User: The target is a cyclophilin-like domain-containing protein from Pasteurellaceae.

Target sequence: MRKTGLLSLLLSIFMLPNAAAENTVKYRGNTMNITIGQSTFSTELADTKAAQELTALLPLTLEMQDHLSNEKFAELPKDLSRNDQAVGRIEAGDIMLWGGNTLVVFYESFQSSYRYTKLGKIKNTAQLKNAVGAGKVTMTFSP

Starting nanobody, numbered sequentially: QVQLQESGGGLVQPGGSLRLSCAASGTTFPLAAMGWYRQAPGKERELVASIDIYPKAKYAESVEGRFTISRDNVKNTLYLQMNSLKPEDTAMYYCRDDERDSWGQGTQVTVSS

Modelled complex:
């Protein structure tokens, strides 16, 4: 008995990515707050499975380490579902997942060749760099 | 599209040291997740060490304290410094770009008394 052509037509979905230049991840307006010292930053969560899984861990207080004066990072208490995409340009306020369990909050904008799973973005970044400071910083992530 | 080439393997006595290199080409050698894997005859391939962009390093329990993974982003090269080598470290060693699922061809390490 021959295989159905429906599986071959489902593989034509892979042809759609060849026509589309990038994956699209929407921000759906669900929110999370990040508290850093006396400052609270509102965020918009990404429409990714990882972002949904992150909300199930909240509230979460993390000691964030600095990387290259561009971003703060910490390990999450569990791995989240990866859907890594090339992002091209990082913007200050972007919140990303690296390697399944590394939460990253960017406070600078730059071009990146790395792949991340999007978690969210900070809506208003005007005070973000001042709030995070140099070195380690404690961030509280809350609903 | 990443191309990986291992080198630095060879024959060494127990207690000796080797440094493996993995040259990456075909893209900017990005600060991506990279790893060293090994496979001995008749055994399954296993993770030896991995390193990410932050750079967080992880090691198999059997090599921790003896092996050190590192990277040089200027030379686009991943390293594995292997100290205090034991006969059980004998294997084909592979470099892998964990993000792109790309493998090198391997370099043989043989530790014999």
């Amino acid at each position: 008995m021959r295989k159905t052509g429906l599986l071959s037509l489902l593989l034509s979905i892979f042809m759609l990515p060849n026509a589309a230049a990038e994956n699209t991840v929407k921000y759906r307006g669900n929110t999370m707050n990040i508290t850093i010292g006396q400052s609270t930053f509102s965020t918009e969560l990404a429409d990714t499975k990882a972002a949904q899984e992150l909300t199930a861990l909240l509230p979460l207080t993390l000691e964030m380490q600095d990387h290259l004066s561009n971003e703060k990072f910490a390990e999450l208490p569990k791995d989240l579902s990866r859907n890594d995409q090339a992002v091209g340009r990082i913007e200050a306020g972007d919140i990303m997942l690296w390697g399944g369990n590394t939460l990253v909050v960017f406070y600078e904008s730059f071009q990146s060749s790395y792949r991340y799973t999007k978690l969210g973005k900070i809506k208003n970044t005007a005070q973000l760099k001042n709030a995070v400071g140099a070195g380690k910083v404690t961030m509280t992530f809350s609903p | 599209q990443v191309q990986l080439q291992e080198s630095g393997g060879g024959l060494v006595q127990p207690g000796g040291s080797l440094r493996l290199s993995c040259a990456a080409s075909g893209t900017t050698f990005p600060l991506a997740a990279m790893g060293w894997y090994r496979q001995a005859p008749g055994k399954e391939r296993e993770l030896v060490a991995s390193i990410d962009i932050y750079p967080k390093a992880k090691y198999a329990e059997s090599v921790e304290g003896r092996f050190t993974i590192s990277r040089d982003n200027v030379k686009n090269t991943l390293y594995l410094q292997m100290n205090s080598l034991k006969p059980e470290d004998t294997a084909m060693y592979y470099c892998r770009d964990d993000e792109r699922d790309s493998w090198g061809q391997g370099t043989q390490v043989t530790v014999s008394s």

Reply: All structures and effects here are predictions from a model, with no experimental testing behind them.

User: In the first round, is the F29E variant going to bind the target worse?

Reply: No, it is predicted to bind better. The binder's F29, in CDR1, has no lasting contact, whereas E29 hydrogen-bonds to target S113, including its backbone, and rests against Y114. A carboxylate probably suits the polar groups of this loop better than a phenyl ring does. F29E carries forward.

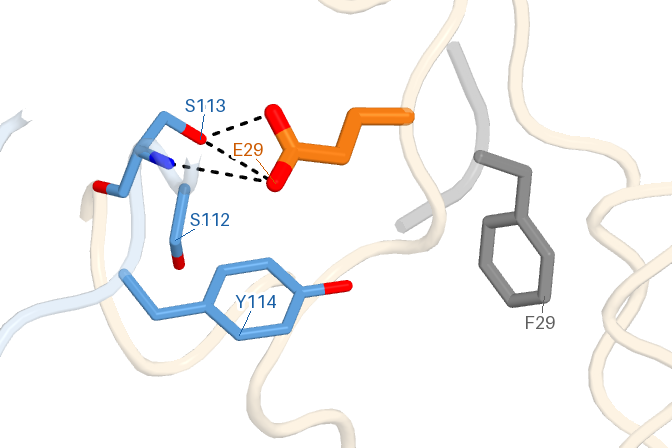
F29E near target S112, S113 and Y114, with the old binder overlaid on the new pose, old side chain gray, new orange and target residues blue. Each close-up shows one of several predicted models, with close polar atoms joined by dashes; a bond that most other predictions lack is treated as absent in the text.

User: What's the binding outcome of P30R with Y54A?

Reply: A large predicted reduction. In the best design so far, P30 makes a backbone hydrogen bond to target Y114. The binder's Y54, in CDR2, lies against target H67, F73 and W98 and hydrogen-bonds to E71 and Y116. The variant cannot be placed reliably. Losing the tyrosine's ring and hydroxyl is a plausible cause, though P30R may contribute.

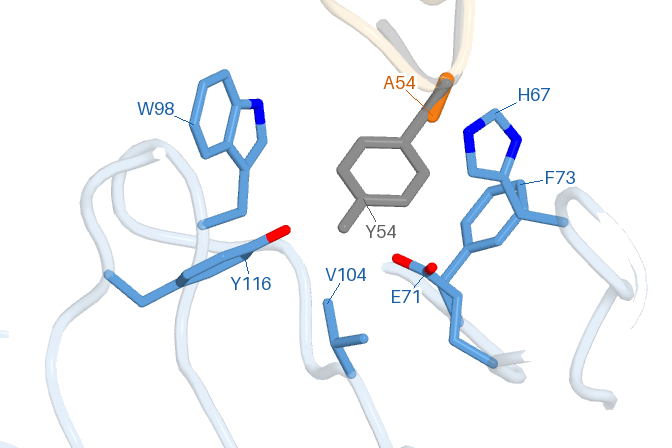
Y54A overlaid on the earlier pose, among target H67, E71, F73, W98 and Y116.

User: Can you tell me how binding shifts, if at all, with E29V, A32W and K56Y?

Reply: It shifts sharply downward in the prediction, leaving the pose uncertain. Valine cannot make E29's side-chain hydrogen bonds, and tryptophan may crowd the spot where A32 meets target W98 and Y114. Tyrosine lacks the charge of the binder's K56, which forms a salt bridge with target E75 and a hydrogen bond with N101. Any of these could be responsible.

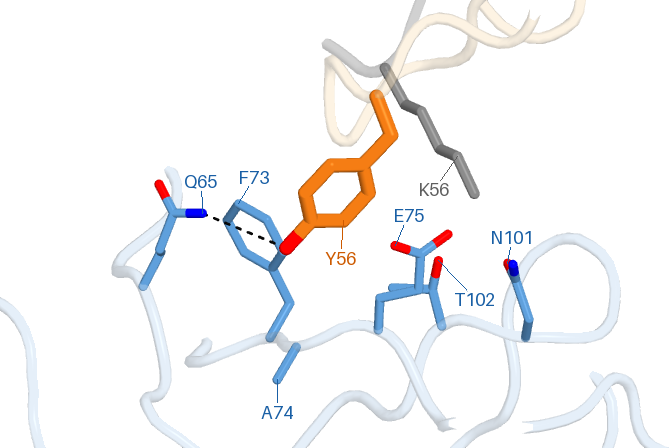
K56Y near target F73, E75, N101 and T102.

User: Is the variant with E29D, I53L and Y54T going to bind worse?

Reply: Yes, far worse by prediction, with no dependable pose. Aspartate shortens the side chain reaching target S113. Leucine reshapes I53, which touches target Y114 and makes a backbone hydrogen bond to H67, while threonine removes Y54's ring. The effects can't be separated here.

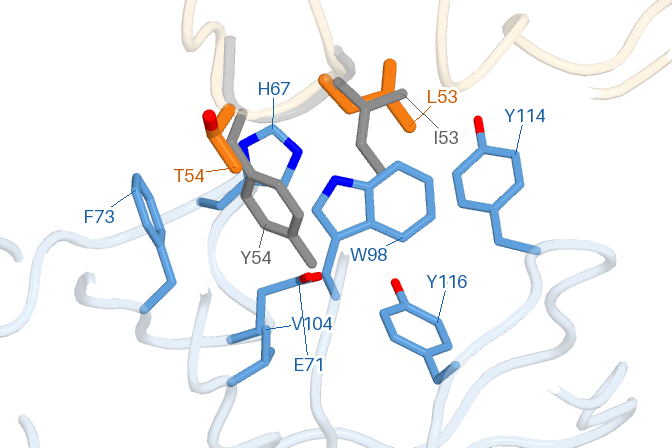
Y54T and I53L overlaid on the earlier pose, near target H67, F73, W98 and Y114.

User: What's the outcome of D52E with I53L?

Reply: A predicted improvement. In CDR2, E52 keeps D52's hydrogen bond to target W98 but no longer presses against it. L53 gives up the backbone bond to target H67 and nestles against H67, W98 and Y114, while the binder's Y54 gains contact with target E71 and T102. Leucine may fit these aromatic rings better, though the credit belongs to the pair. Both carry forward.

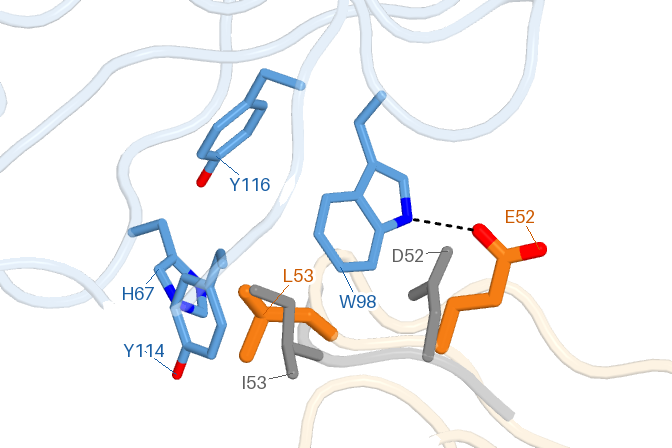
I53L and D52E beside target H67, W98, Y114 and Y116.

User: How does binding shift with A32Y, L53E and E99H?

Reply: The model shifts it steeply downward and finds no convincing pose. Tyrosine adds bulk where A32 meets target W98, and glutamate puts a charge into L53's aromatic surroundings. Either seems likelier to matter than changing E99, in CDR3, which only grazes target R115.

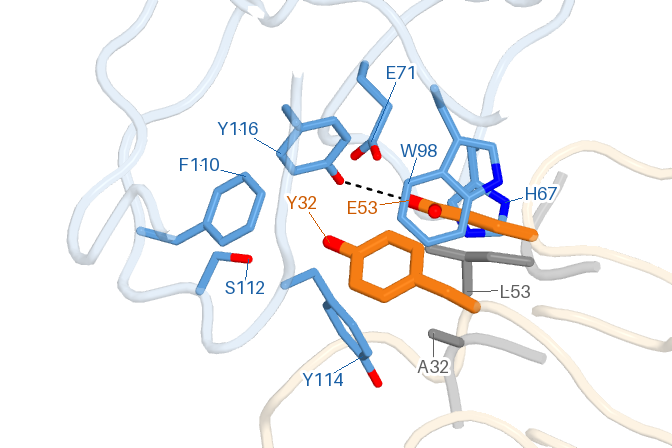
L53E and A32Y near target H67, W98 and Y114.

User: Is R100T going to bind worse?

Reply: No, about equally in the model. Neither arginine nor threonine at this CDR3 position engages the target consistently, which probably explains the tolerance. The best design so far keeps R100.

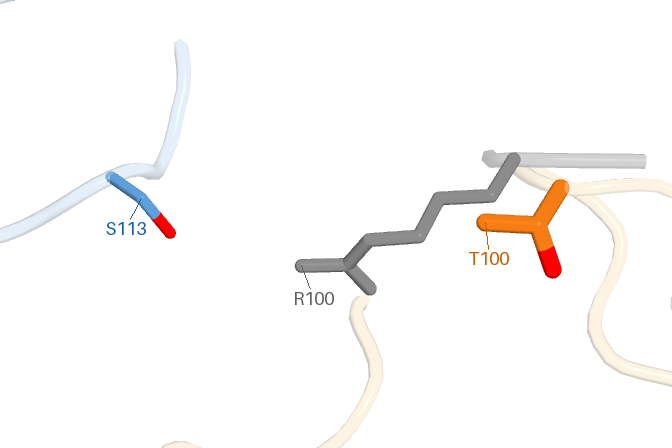
R100T with target S113.

User: What's the outcome of Y54F?

Reply: A large computed reduction, and the pose becomes unreliable. The binder's Y54 sits among target H67, E71, F73, W98, T102, V104 and Y116, hydrogen-bonding to E71 and Y116. Phenylalanine keeps the ring and lacks only the hydroxyl, which suggests that those hydrogen bonds are central to anchoring the binder.

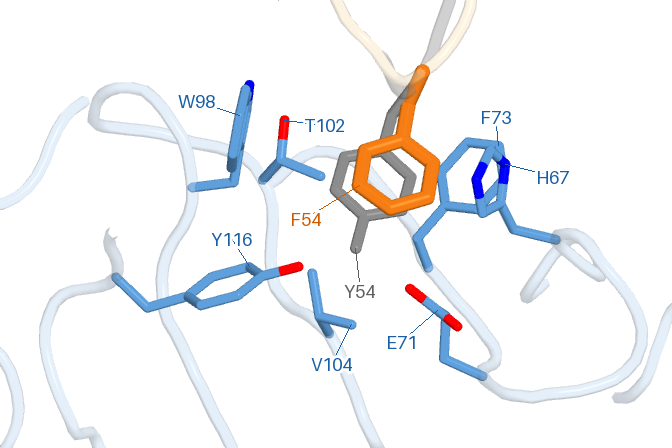
Y54F overlaid on the earlier pose, among target H67, E71, F73, W98 and Y116.

User: Could you tell me how binding shifts with P30M and E99S?

Reply: It is predicted to shift far downward. M30 keeps the backbone bond to target Y114 and adds contact with L68, but the binder's E29 no longer leans on Y114. S99 loses E99's faint touch on target R115. These small changes don't explain so large a drop, although proline's rigidity may help shape CDR1.

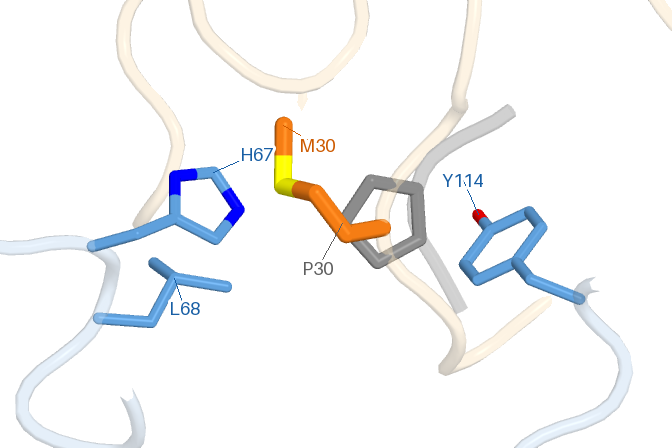
P30M near target H67, L68 and Y114.

User: Will the L53F and R100K variant bind worse?

Reply: Yes, worse according to the model. F53 keeps L53's contacts, reaches target L68 and makes a backbone bond to H67, yet the binder's E52 loses its hydrogen bond to target W98. Position 100 stays out of contact, so I suspect the larger ring disturbs its neighbor. Extra contacts need not mean a better fit.

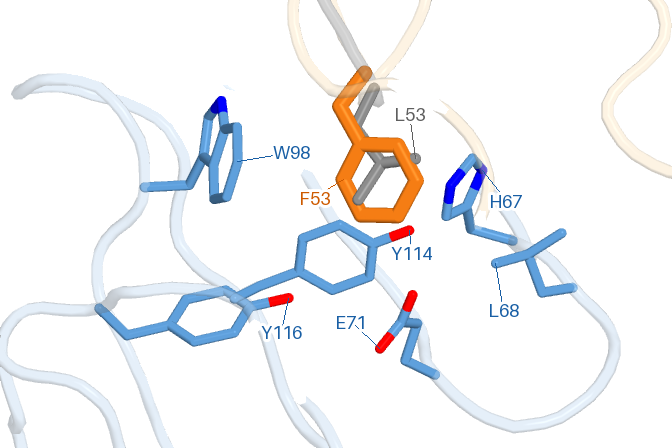
L53F among target H67, L68, W98 and Y114.

User: What's the outcome of Y54T alone?

Reply: A large predicted reduction, with no trustworthy placement. Threonine has a hydroxyl, but is probably too short to reach target E71 and Y116 or to fill the space beside F73 and W98. Together with Y54F, this suggests the site needs a hydroxyl held at the end of a ring.

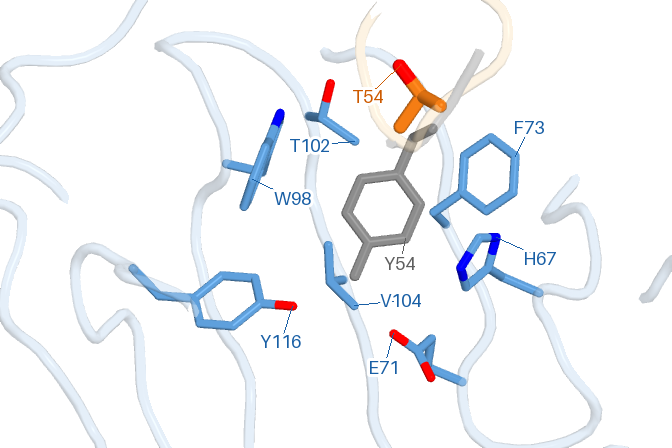
Y54T overlaid on the earlier pose, among target E71, F73, W98 and Y116.

User: How does binding shift, if at all, with Y54V and K56P?

Reply: Far downward, the model predicts, and it settles on no pose. Valine offers neither Y54's ring nor its hydroxyl. Proline cannot form K56's salt bridge with target E75 and may also distort CDR2. The results at position 54 suggest that valine alone could be enough.

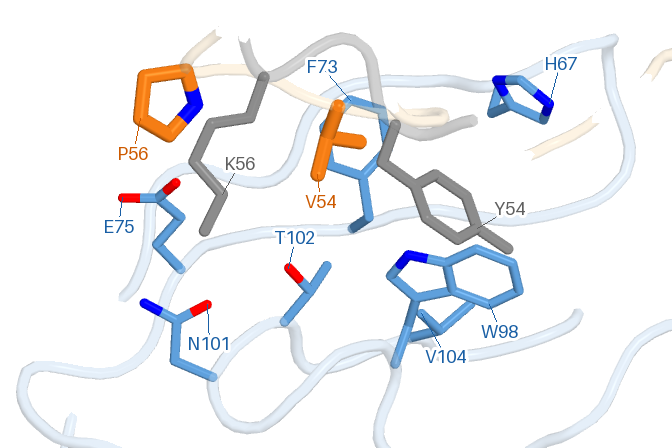
Y54V and K56P overlaid on the earlier pose, near target F73, E75, W98 and N101.

User: Is the variant with L31P, M34L and D98E going to bind worse?

Reply: No, it is expected to bind better. None of these positions, 31 and 34 in CDR1 and 98 in CDR3, holds a contact with the target before or after. However, the binder's framework residue N73 gains a hydrogen bond to target H67. The effect may be indirect, perhaps through loop shape, and no single substitution can be credited. All three carry forward.

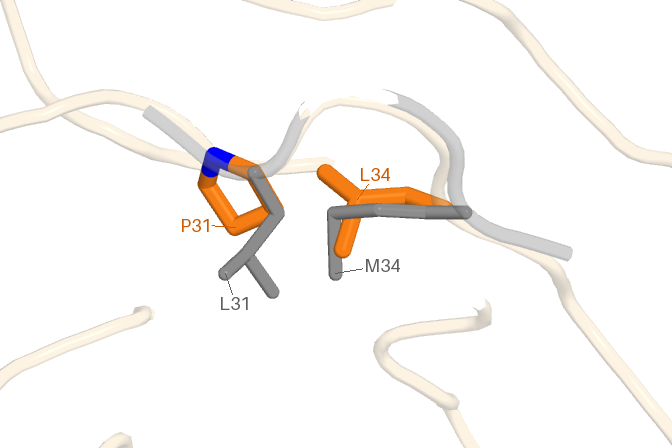
L31P and M34L, with no target residue close enough to draw.

User: What's the binding outcome of K58D?

Reply: No meaningful shift is predicted. This CDR2 position stays clear of the target as either lysine or aspartate, which is probably why reversing its charge matters little. The best design so far keeps K58.

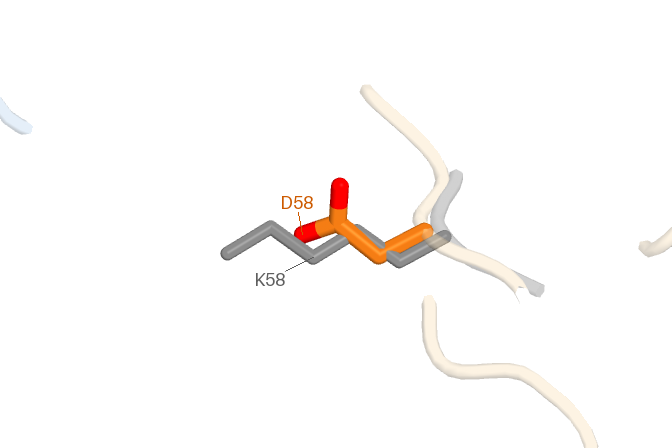
K58D, with no target residue within drawing range.

User: Can you tell me how binding shifts with P55T?

Reply: It shifts downward in the model. The binder's P55 rests against target F73, which threonine only brushes. Proline rings often sit well on aromatic side chains, and this one may also steady CDR2 between Y54 and K56.

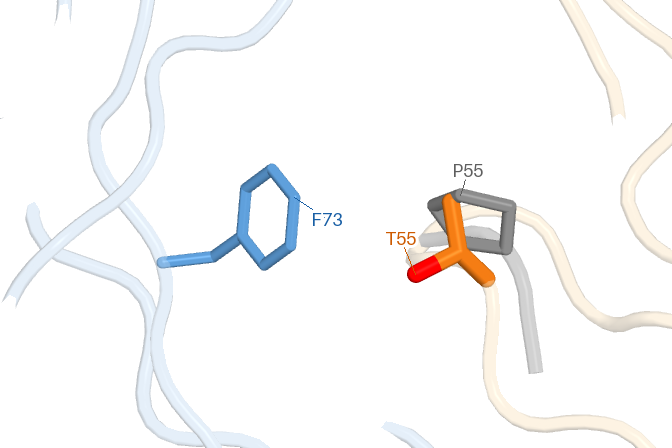
P55T beside target F73.

User: Will P30R, E52S and L53E together bind worse?

Reply: Yes, much worse by prediction, and the pose is unresolved. Arginine replaces P30, which now lies against target L68 as well as bonding to Y114. Serine may be too short for E52's hydrogen bond to target W98, and glutamate again brings charge into L53's aromatic patch. The blame can't be assigned to one of them.

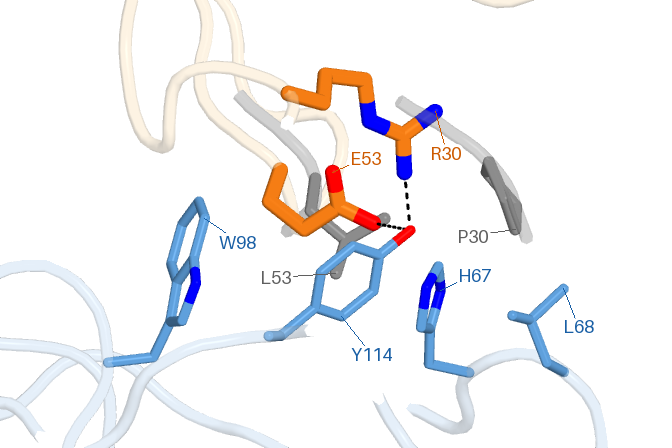
L53E and P30R near target H67, L68, W98 and Y114.

User: What's the outcome of P30H?

Reply: A large modelled reduction. H30 retains the backbone bond to target Y114 but loses proline's contact with L68, while the binder's E29 gains a hydrogen bond and close contact with target S112. The earlier methionine variant touches L68 and also fares badly, so that contact is unlikely to be the whole story. Proline's constraint on the backbone could account for both.

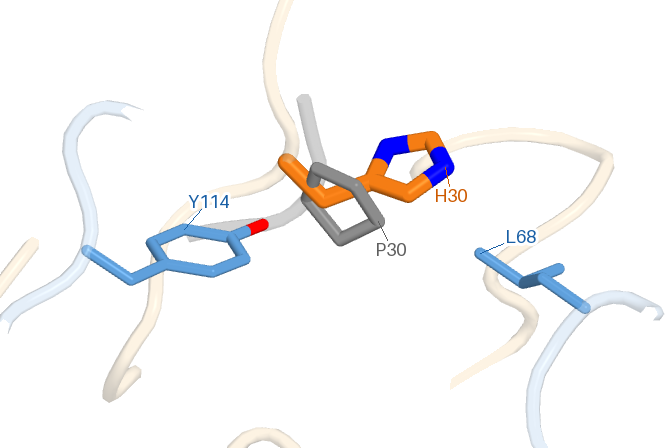
P30H beside target L68 and Y114.

User: How does binding shift with K56E?

Reply: The prediction shifts strongly downward. The salt bridge to target E75 and the hydrogen bond to N101 vanish, and E56 finds no partner, plausibly because E75 repels it. CDR1 is affected too: E29 loses its hydrogen bonds to target S113 and P30 its backbone bond to Y114. New contacts of E29 with target R115 and P30 with Y114 apparently don't compensate.

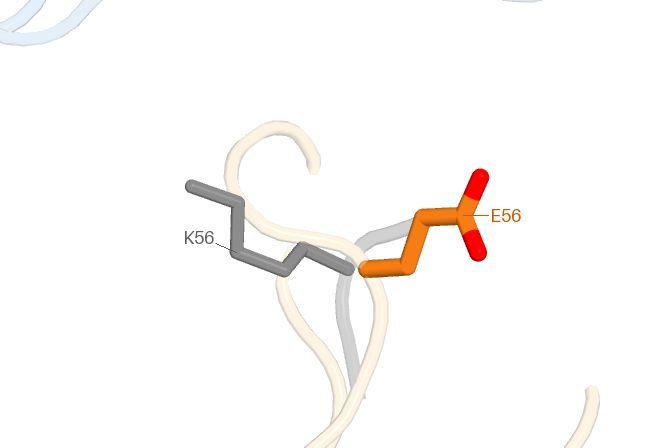
K56E with the old binder overlaid on the new pose, and no target residue close enough to draw.

User: Which design is best overall, and what does this target want from a binder?

Reply: The best combines F29E, L31P, M34L, D52E, I53L and D98E. It is predicted to bind far better than the starting nanobody, with a confidently modelled interface.

Final sequence: QVQLQESGGGLVQPGGSLRLSCAASGTTEPPAALGWYRQAPGKERELVASIELYPKAKYAESVEGRFTISRDNVKNTLYLQMNSLKPEDTAMYYCRDEERDSWGQGTQVTVSS

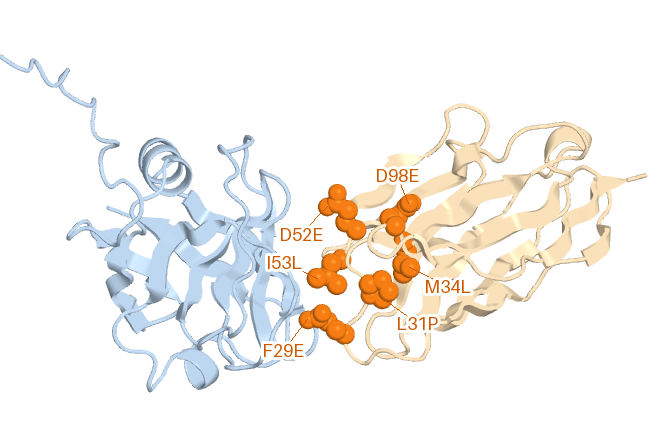
The whole final complex, with the target pale blue, the binder pale orange and side chains that differ from the start as orange spheres.

The predictions favor an interface carried by CDR2 and CDR1. At its center is tyrosine at binder position 54, with its ring against target H67, F73 and W98 and its hydroxyl bonding to E71 and Y116. Around it, they favor a positive lysine at 56 for target E75, proline at 55 against F73, and glutamate at 52 with leucine at 53 beside W98. In CDR1, they favor glutamate at 29 for target S113, proline at 30 beside L68 and Y114, and probably a small residue at 32. The binder's N73 adds a hydrogen bond to target H67, and the changes at 31, 34 and 98 help as a group.

The predictions argue against replacing the binder's Y54, P30 or P55, or putting a negative charge at 56. Bulk at 32 and charge or an aromatic ring at 53 also look unfavorable, though these appear only in combinations. Binder positions 58 and 100 tolerate the single substitutions tried but offer no predicted gain.